Mutations in a nanobody designed against a transcriptional regulator

Target (the regulator, or possibly one domain of it): MPGLAECQSLLRLLIARGDPKAIPLAKGAIDQYLNTAPACMRGRGLRVLQRDALDQHGTAVGVQRSFAETVDAYIVGKLAEE

Starting nanobody: QVQLQESGGGLVQPGGSLRLSCAASGDNFRSYAFGWYRQAPGHQRELVAVKLNSPTGFYTESVKGRFTISRDNARKMVYLQMNSLKPEDTAVYYCNAVDPKRVSYYSPDDDYWGQGTQVTVSS

The two are predicted to dock like this:
């Protein structure tokens, strides 16, 4: 099962490519992480993923920035459910 | 560095199955994320599936439940099992490799690509 590190690596790759058609795959990777993570670690894992996306947003340009913003917004929604 | 060679494409009827293979040569096979992309005429290349070392692959929504990506680290092979094929799956399929630790925010992807294999789903 993909863990936090694998989800993190996949999100970095997808944000770097910035292809908006891959946004559902990014959301799916976050969902898979949440479905396999222990309940007590979900919020911490989501914050790690969010920080990574925000770090990429801070140095990203164009479509990469827009992708990172979309990932951040999705994680914000998931954190609200915790 | 890695070089990629796809095989296994062909003509198949709707509902049929094909298994694509991607032979990788070079160093550090285990460190790469592998993917399958496809490109239909008049369309941009799109991501189909991605596999790291965990047993679980990641799939675009249109192929979930029908396609399975797998890797054999010992043989340096990546596979895409395609079941329940539809005419909209018709495309050239490309094997892709990237080291996720080398991807950066400002660099172009350091991707490695095969030359592609044609899959045609038609009655």
């Amino acid at each position: 099962m993909p863990g936090l590190a694998e989800c993190q690596s996949l999100l970095r790759l997808l944000i770097a490519r910035g292809d908006p058609k891959a946004i559902p795959l990014a959301k799916g990777a976050i969902d898979q992480y949440l479905n396999t993570a222990p309940a007590c670690m979900r919020g911490r894992g989501l914050r790690v993923l969010q920080r990574d996306a925000l770090d990429q947003h801070g140095t990203a340009v164009g479509v990469q920035r827009s992708f990172a913003e979309t990932v951040d917004a999705y994680i914000v929604g998931k954190l609200a459910e915790e | 560095q890695v070089q990629l060679q796809e095989s296994g494409g062909g003509l198949v009827q709707p509902g049929g199955s094909l298994r694509l293979s991607c032979a990788a040569s070079g160093d550090n096979f285990r460190s790469y994320a592998f993917g399958w992309y496809r490109q239909a005429p008049g369309h941009q290349r799109e991501l189909v599936a991605v596999k790291l070392n965990s047993p679980t692959g990641f799939y675009t929504e249109s192929v979930k439940g029908r396609f399975t990506i797998s890797r054999d680290n010992a043989r340096k092979m990546v596979y895409l099992q395609m079941n329940s094929l539809k005419p909209e799956d018709t495309a050239v399929y490309y094997c892709n490799a990237v080291d996720p630790k080398r991807v950066s925010y400002y660099s172009p992807d350091d991707d490695y690509w095969g030359q592609g294999t044609q899959v045609t789903v038609s009655s």

The site was largely helical, with target Leu10, Leu13 and Leu25 offering nonpolar surface and Glu6 and Arg17 offering charges. The binder's CDR2 met target Glu6 through Leu52, Asn53 and Ser54, and Leu10 through Val50 and Phe58. Framework Tyr37 and CDR3 residues Asn96 and Asp111 engaged target Arg17.

All structures and binding outcomes were computed rather than measured. Numbering is sequential along each chain and follows no antibody scheme. Every mutation was in the binder, and each mutant was made from and compared with the best design so far, called the working design.

Mutant 1. Y106S was predicted to make little difference to binding. Neither the tyrosine nor the smaller serine at this CDR3 position held a steady contact with the target. The starting sequence remained the working design.

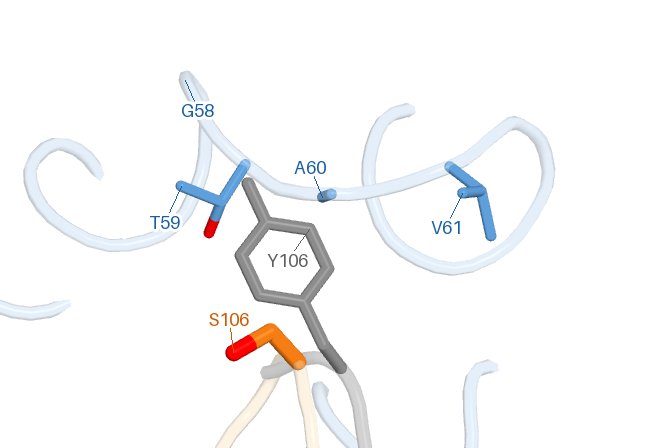
Y106S (old side chain gray, new orange) with target Gly58, Thr59, Ala60 and Val61 (blue). In every panel, a dashed line is a polar contact in that particular model; the discussion ignores those that don't recur across predictions.

Mutant 2. For D110Y, the affinity prediction went up. This CDR3 mutation replaced a negative charge with an aromatic ring, but neither residue touched the target consistently, so the contacts did not explain the gain. The mutant became the working design.

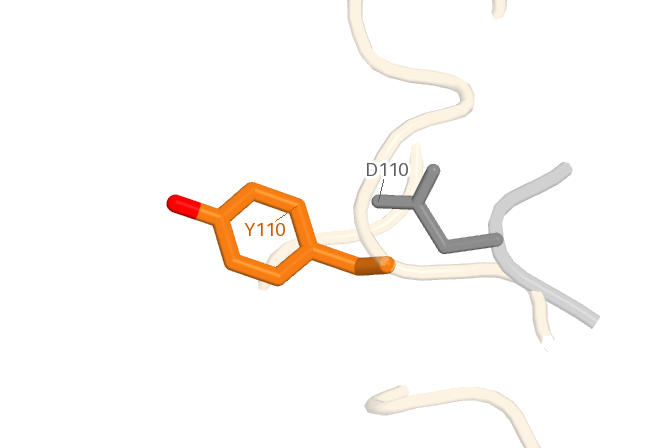
D110Y, with no target residue near enough to be drawn.

Mutant 3. The L52P and S54V mutations severely compromised predicted affinity. In CDR2, Leu52 had rested against target Glu6 while Ser54 hydrogen-bonded to it, and the mutant could not be placed reliably on the target. Proline restricts the backbone and valine lacks a hydroxyl, so either may have disturbed the loop. Both were discarded.

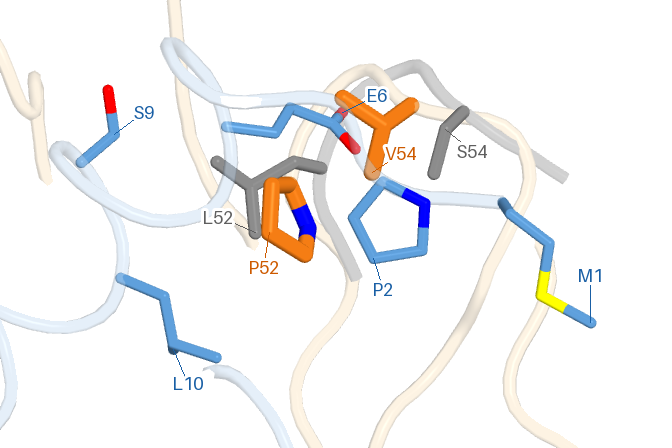
L52P and S54V, overlaid on the earlier pose, with target Pro2, Glu6, Ser9 and Leu10.

Mutant 4. L52I with Y105L was predicted to impair binding greatly. Leu52 had contacted target Glu6, and CDR3 Tyr105 had by now come to lie against target Gln64. The model found no convincing arrangement for the new complex. Even isoleucine branches closer to the backbone than leucine, but the two effects could not be separated, and neither mutation was kept.

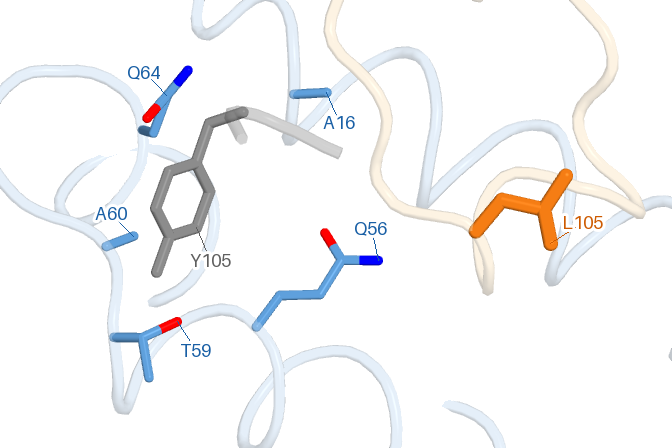
Y105L, overlaid on the earlier pose, with target Thr59, Ala60 and Gln64.

Mutant 5. With S54Y and D111Q, computed affinity fell sharply. The pair put a bulky ring in place of the serine bonded to target Glu6 and removed the charge that formed a salt bridge with target Arg17. Either change could account for the uncertain binding geometry that resulted. The working design was unchanged.

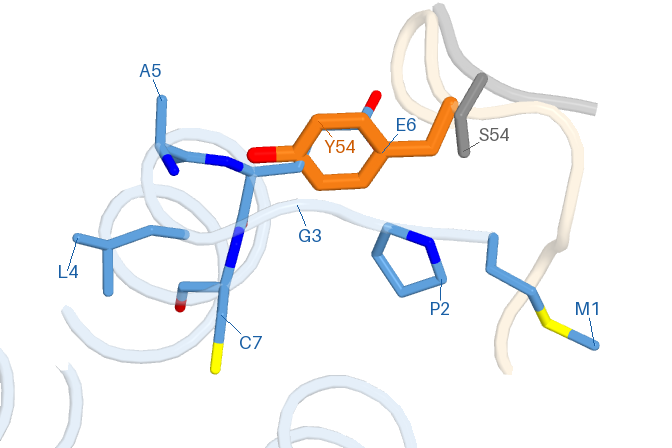
S54Y, overlaid on the earlier pose, with target Pro2, Ala5, Glu6 and Cys7.

Mutant 6. The S104Y mutation left predicted affinity about the same. CDR3 Ser104 had only grazed target Ala16, whereas the tyrosine lay against target Arg12, and binder Tyr106 picked up Ala16. The added contact brought no evident benefit and the mutation was not adopted.

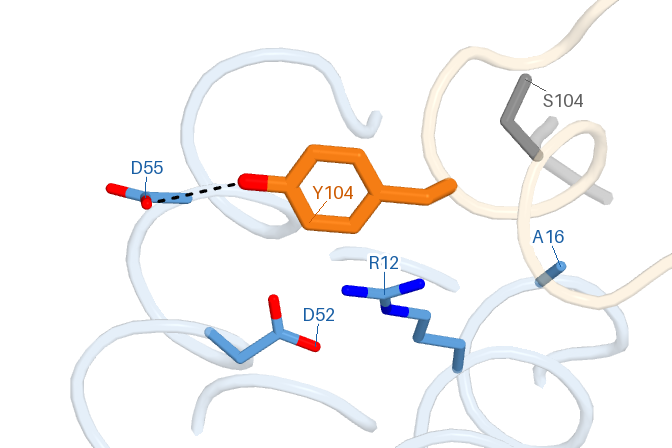
S104Y with target Arg12, Ala16, Asp52 and Asp55.

Mutant 7. S54G with Y105F was expected to have little effect on binding. Glycine gave up the serine's hydrogen bonds to target Glu6, but the backbone of binder Thr56 formed one instead. Phe105 kept target Gln64 and added Val63, while binder Asn96 lost its bond to target Arg17. Gains and losses seemed to cancel, and the pair was set aside.

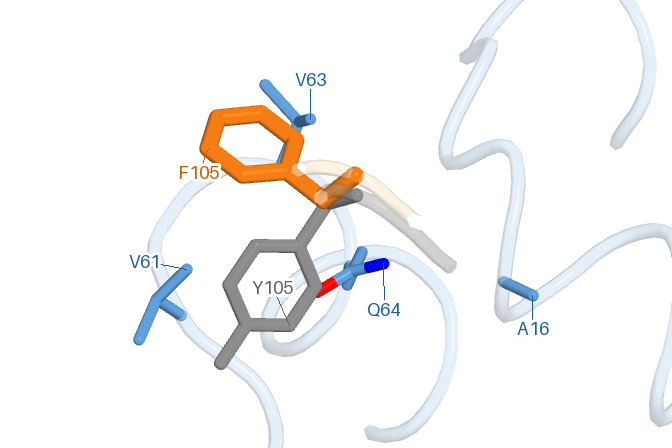
Y105F, with the old binder overlaid on the new pose, beside target Val61, Val63 and Gln64.

Mutant 8. For F58I with Y105W, the affinity prediction dropped steeply. CDR2 Phe58 had covered target Leu10, Leu25, Ala29 and Gln32, and Tyr105 had met target Gln64. No dependable complex emerged. Isoleucine may have been too small for the surface the ring had covered, although the large tryptophan could also have interfered. Neither was retained.

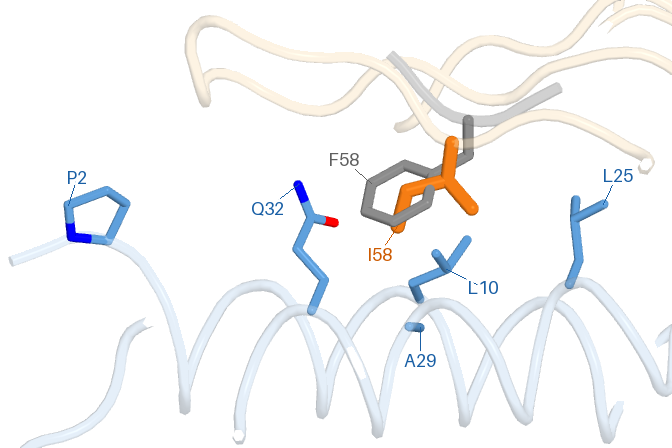
F58I with target Pro2, Leu10, Leu25, Ala29 and Gln32.

Mutant 9. The F58Y and P108D mutations greatly boosted predicted affinity. Like phenylalanine, Tyr58 lay on target Leu10, Leu25 and Ala29, and it traded the Gln32 contact for a hydrogen bond to Glu6. A hydroxyl on a ring suits a nonpolar patch bordered by a carboxylate. Binder Val50 gained target Leu13, and binder Leu47 left target Leu25. CDR3 position 108 had no lasting contact before or after. Both mutations entered the working design.

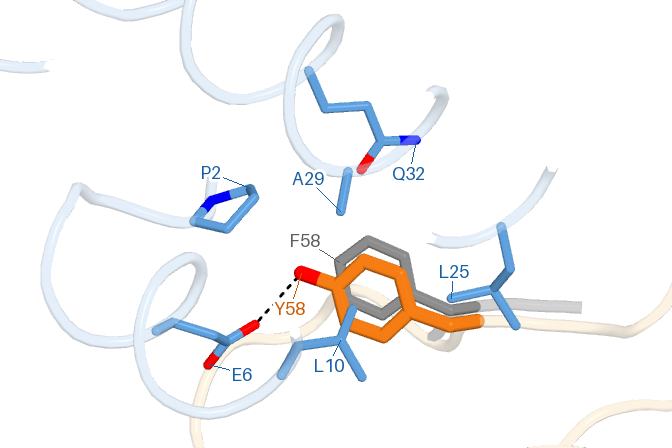
F58Y with target Glu6, Leu10, Leu25, Ala29 and Gln32.

Mutant 10. S54N with N96S was predicted to weaken binding markedly. Ser54 had hydrogen-bonded to target Glu6, and Asn96 to target Arg17. Both replacements were polar, yet the mutant had no well-defined placement, perhaps because hydrogen bonds depend on side-chain length as well as polarity. The pair was dropped.

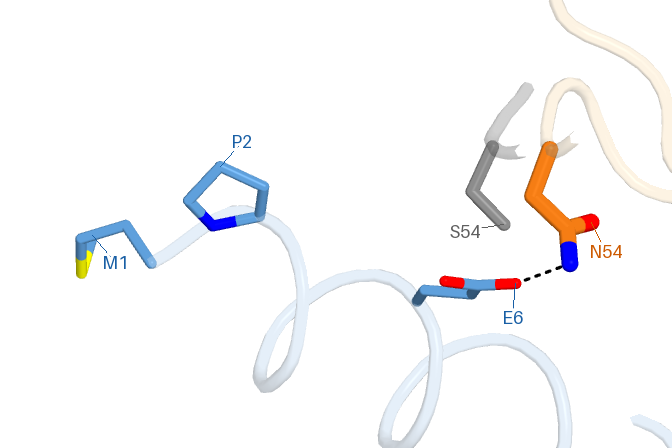
S54N with target Met1, Pro2 and Glu6.

Mutant 11. With T56I and S104G, computed affinity rose. CDR2 position 56 stayed on target Pro2, whose nonpolar ring plausibly suited isoleucine better than threonine. Gly104 only brushed target Ala16, Gln56 and Thr59, but its flexibility may have let CDR3 shift: binder Tyr105 left target Ala60 and Gln64, and framework Trp113 met target Arg17. Neither mutation could be credited alone, and both were carried forward.

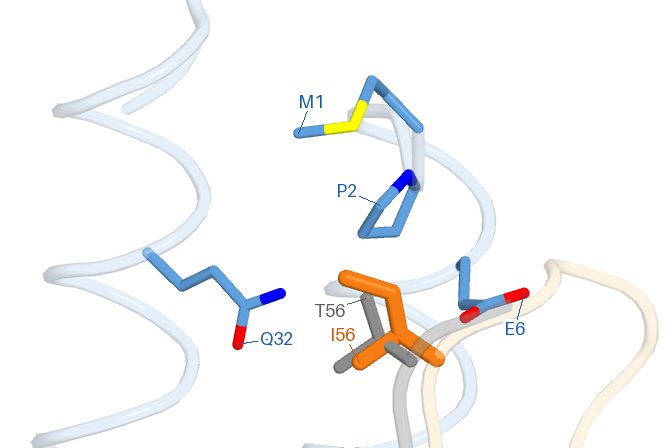
T56I with target Met1, Pro2, Glu6 and Gln32.

Mutant 12. The I56L and P100K mutations essentially spared predicted affinity. Leu56 kept target Pro2 and added Gln32, while CDR3 Lys100 rested on target Ser9 as proline had. Binder Val50 and Val103 lost target Leu13, possibly offsetting any gain. The working design stood.

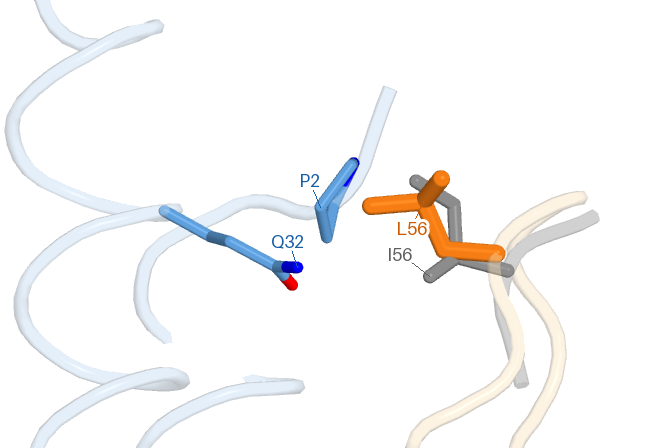
I56L with target Pro2 and Gln32.

Mutant 13. Y105I was predicted to leave binding largely unchanged. Tyr105 now lay against target Arg12, which isoleucine scarcely reached. The ring therefore appeared to contribute little in this design. The mutation was not taken up.

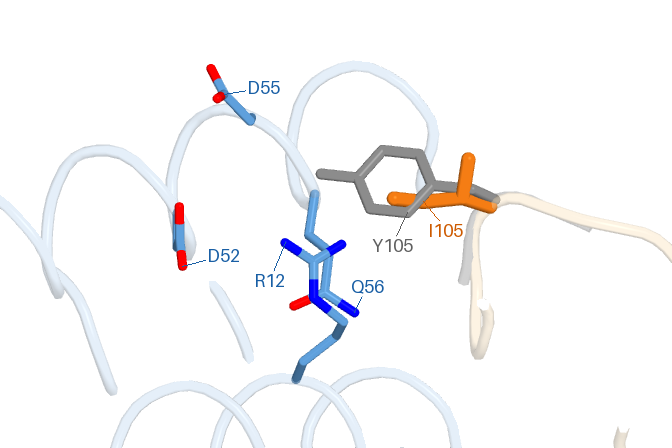
Y105I with target Arg12, Asp52, Asp55 and Gln56.

Mutant 14. For Y58F, predicted affinity was far lower. Phenylalanine still covered target Leu10 and Leu25 and added Ala29 and Gln32, but it could not hydrogen-bond to Glu6. Binder Val50 and Val103 also lost target Leu13, and binder Leu52 lost target Leu10. Because Asp108 remained, this reversion isolated the hydroxyl and suggested that it had driven the gain in mutant 9. Tyr58 was kept.

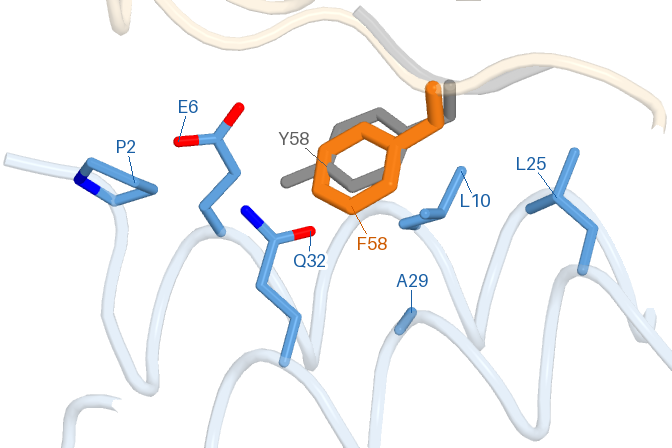
Y58F with target Glu6, Leu10, Leu25, Ala29 and Gln32.

Mutant 15. The S54F and Y59R mutations heavily reduced modelled affinity. Ser54 had touched target Pro2 and bonded to Glu6, whereas neighboring CDR2 Tyr59 had only skimmed target Leu25. The mutant's position on the target was unresolved. Crowding by Phe54 was plausible, but the new charge at 59 could not be excluded as a cause. Both were discarded.

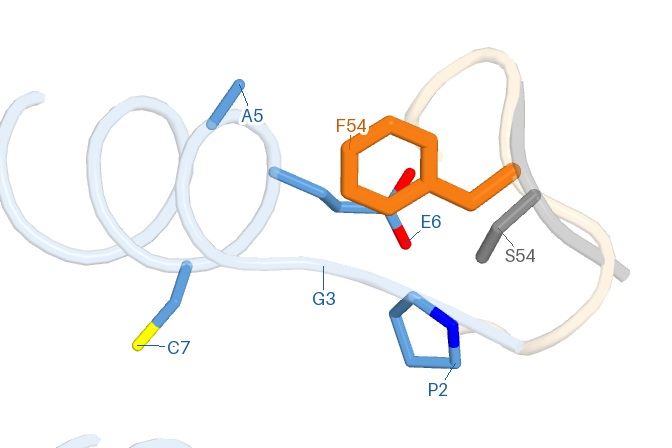
S54F, overlaid on the earlier pose, with target Pro2, Ala5, Glu6 and Cys7.

Mutant 16. L52Q with N96S was predicted to impair binding severely. Leu52 had lain against target Glu6 and Leu10, and Asn96 had bonded to target Arg17. No reliable complex was obtained. Glutamine may have suited Leu10 poorly, or serine may have fallen short of Arg17, as was possible in mutant 10. Neither was kept.

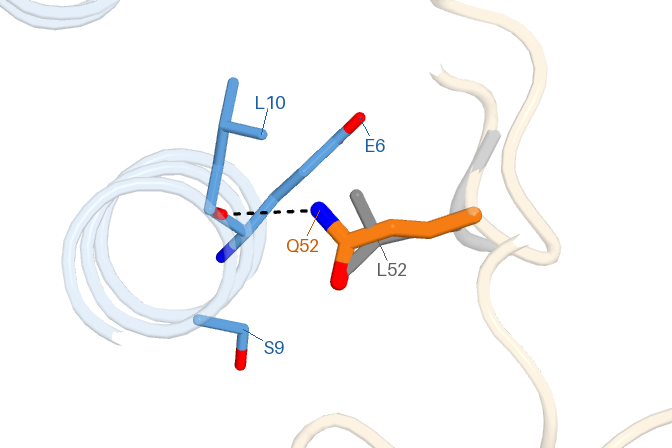
L52Q with target Glu6, Ser9 and Leu10.

Mutant 11 was the best design overall, carrying T56I, F58Y, S104G, P108D and D110Y. It was predicted to bind far better than the starting nanobody, with moderate confidence in the modelled interface.

Final nanobody: QVQLQESGGGLVQPGGSLRLSCAASGDNFRSYAFGWYRQAPGHQRELVAVKLNSPIGYYTESVKGRFTISRDNARKMVYLQMNSLKPEDTAVYYCNAVDPKRVGYYSDDYDYWGQGTQVTVSS

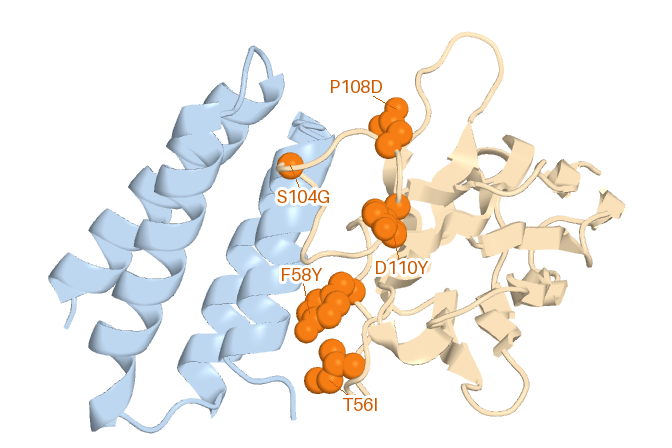
The final complex, with the target pale blue, the binder pale orange and side chains differing from the start as orange spheres.

The predictions most clearly favored tyrosine at binder position 58, with its ring on target Leu10 and Leu25 and its hydroxyl bonded to Glu6. Around it, the preferred design had aliphatic side chains: Val50, Leu52, Val98 and Val103 over target Leu10 and Leu13, and Ile56 on target Pro2, where leucine appeared to serve too. Target Arg17 was met by hydrogen bonds from binder Tyr37 and Asn96, a negative charge from Asp111 and the ring of Trp113. Position 54 appeared to need a small residue, serine or glycine, beside target Glu6. Binder positions 104 to 106 tolerated some variation, and the benefit of Tyr110 remained unexplained.

The predictions argued against removing the Tyr58 hydroxyl. They also disfavored enlarging residue 54 or replacing Leu52, Asn96 or Asp111, although those changes were tested only in paired mutations.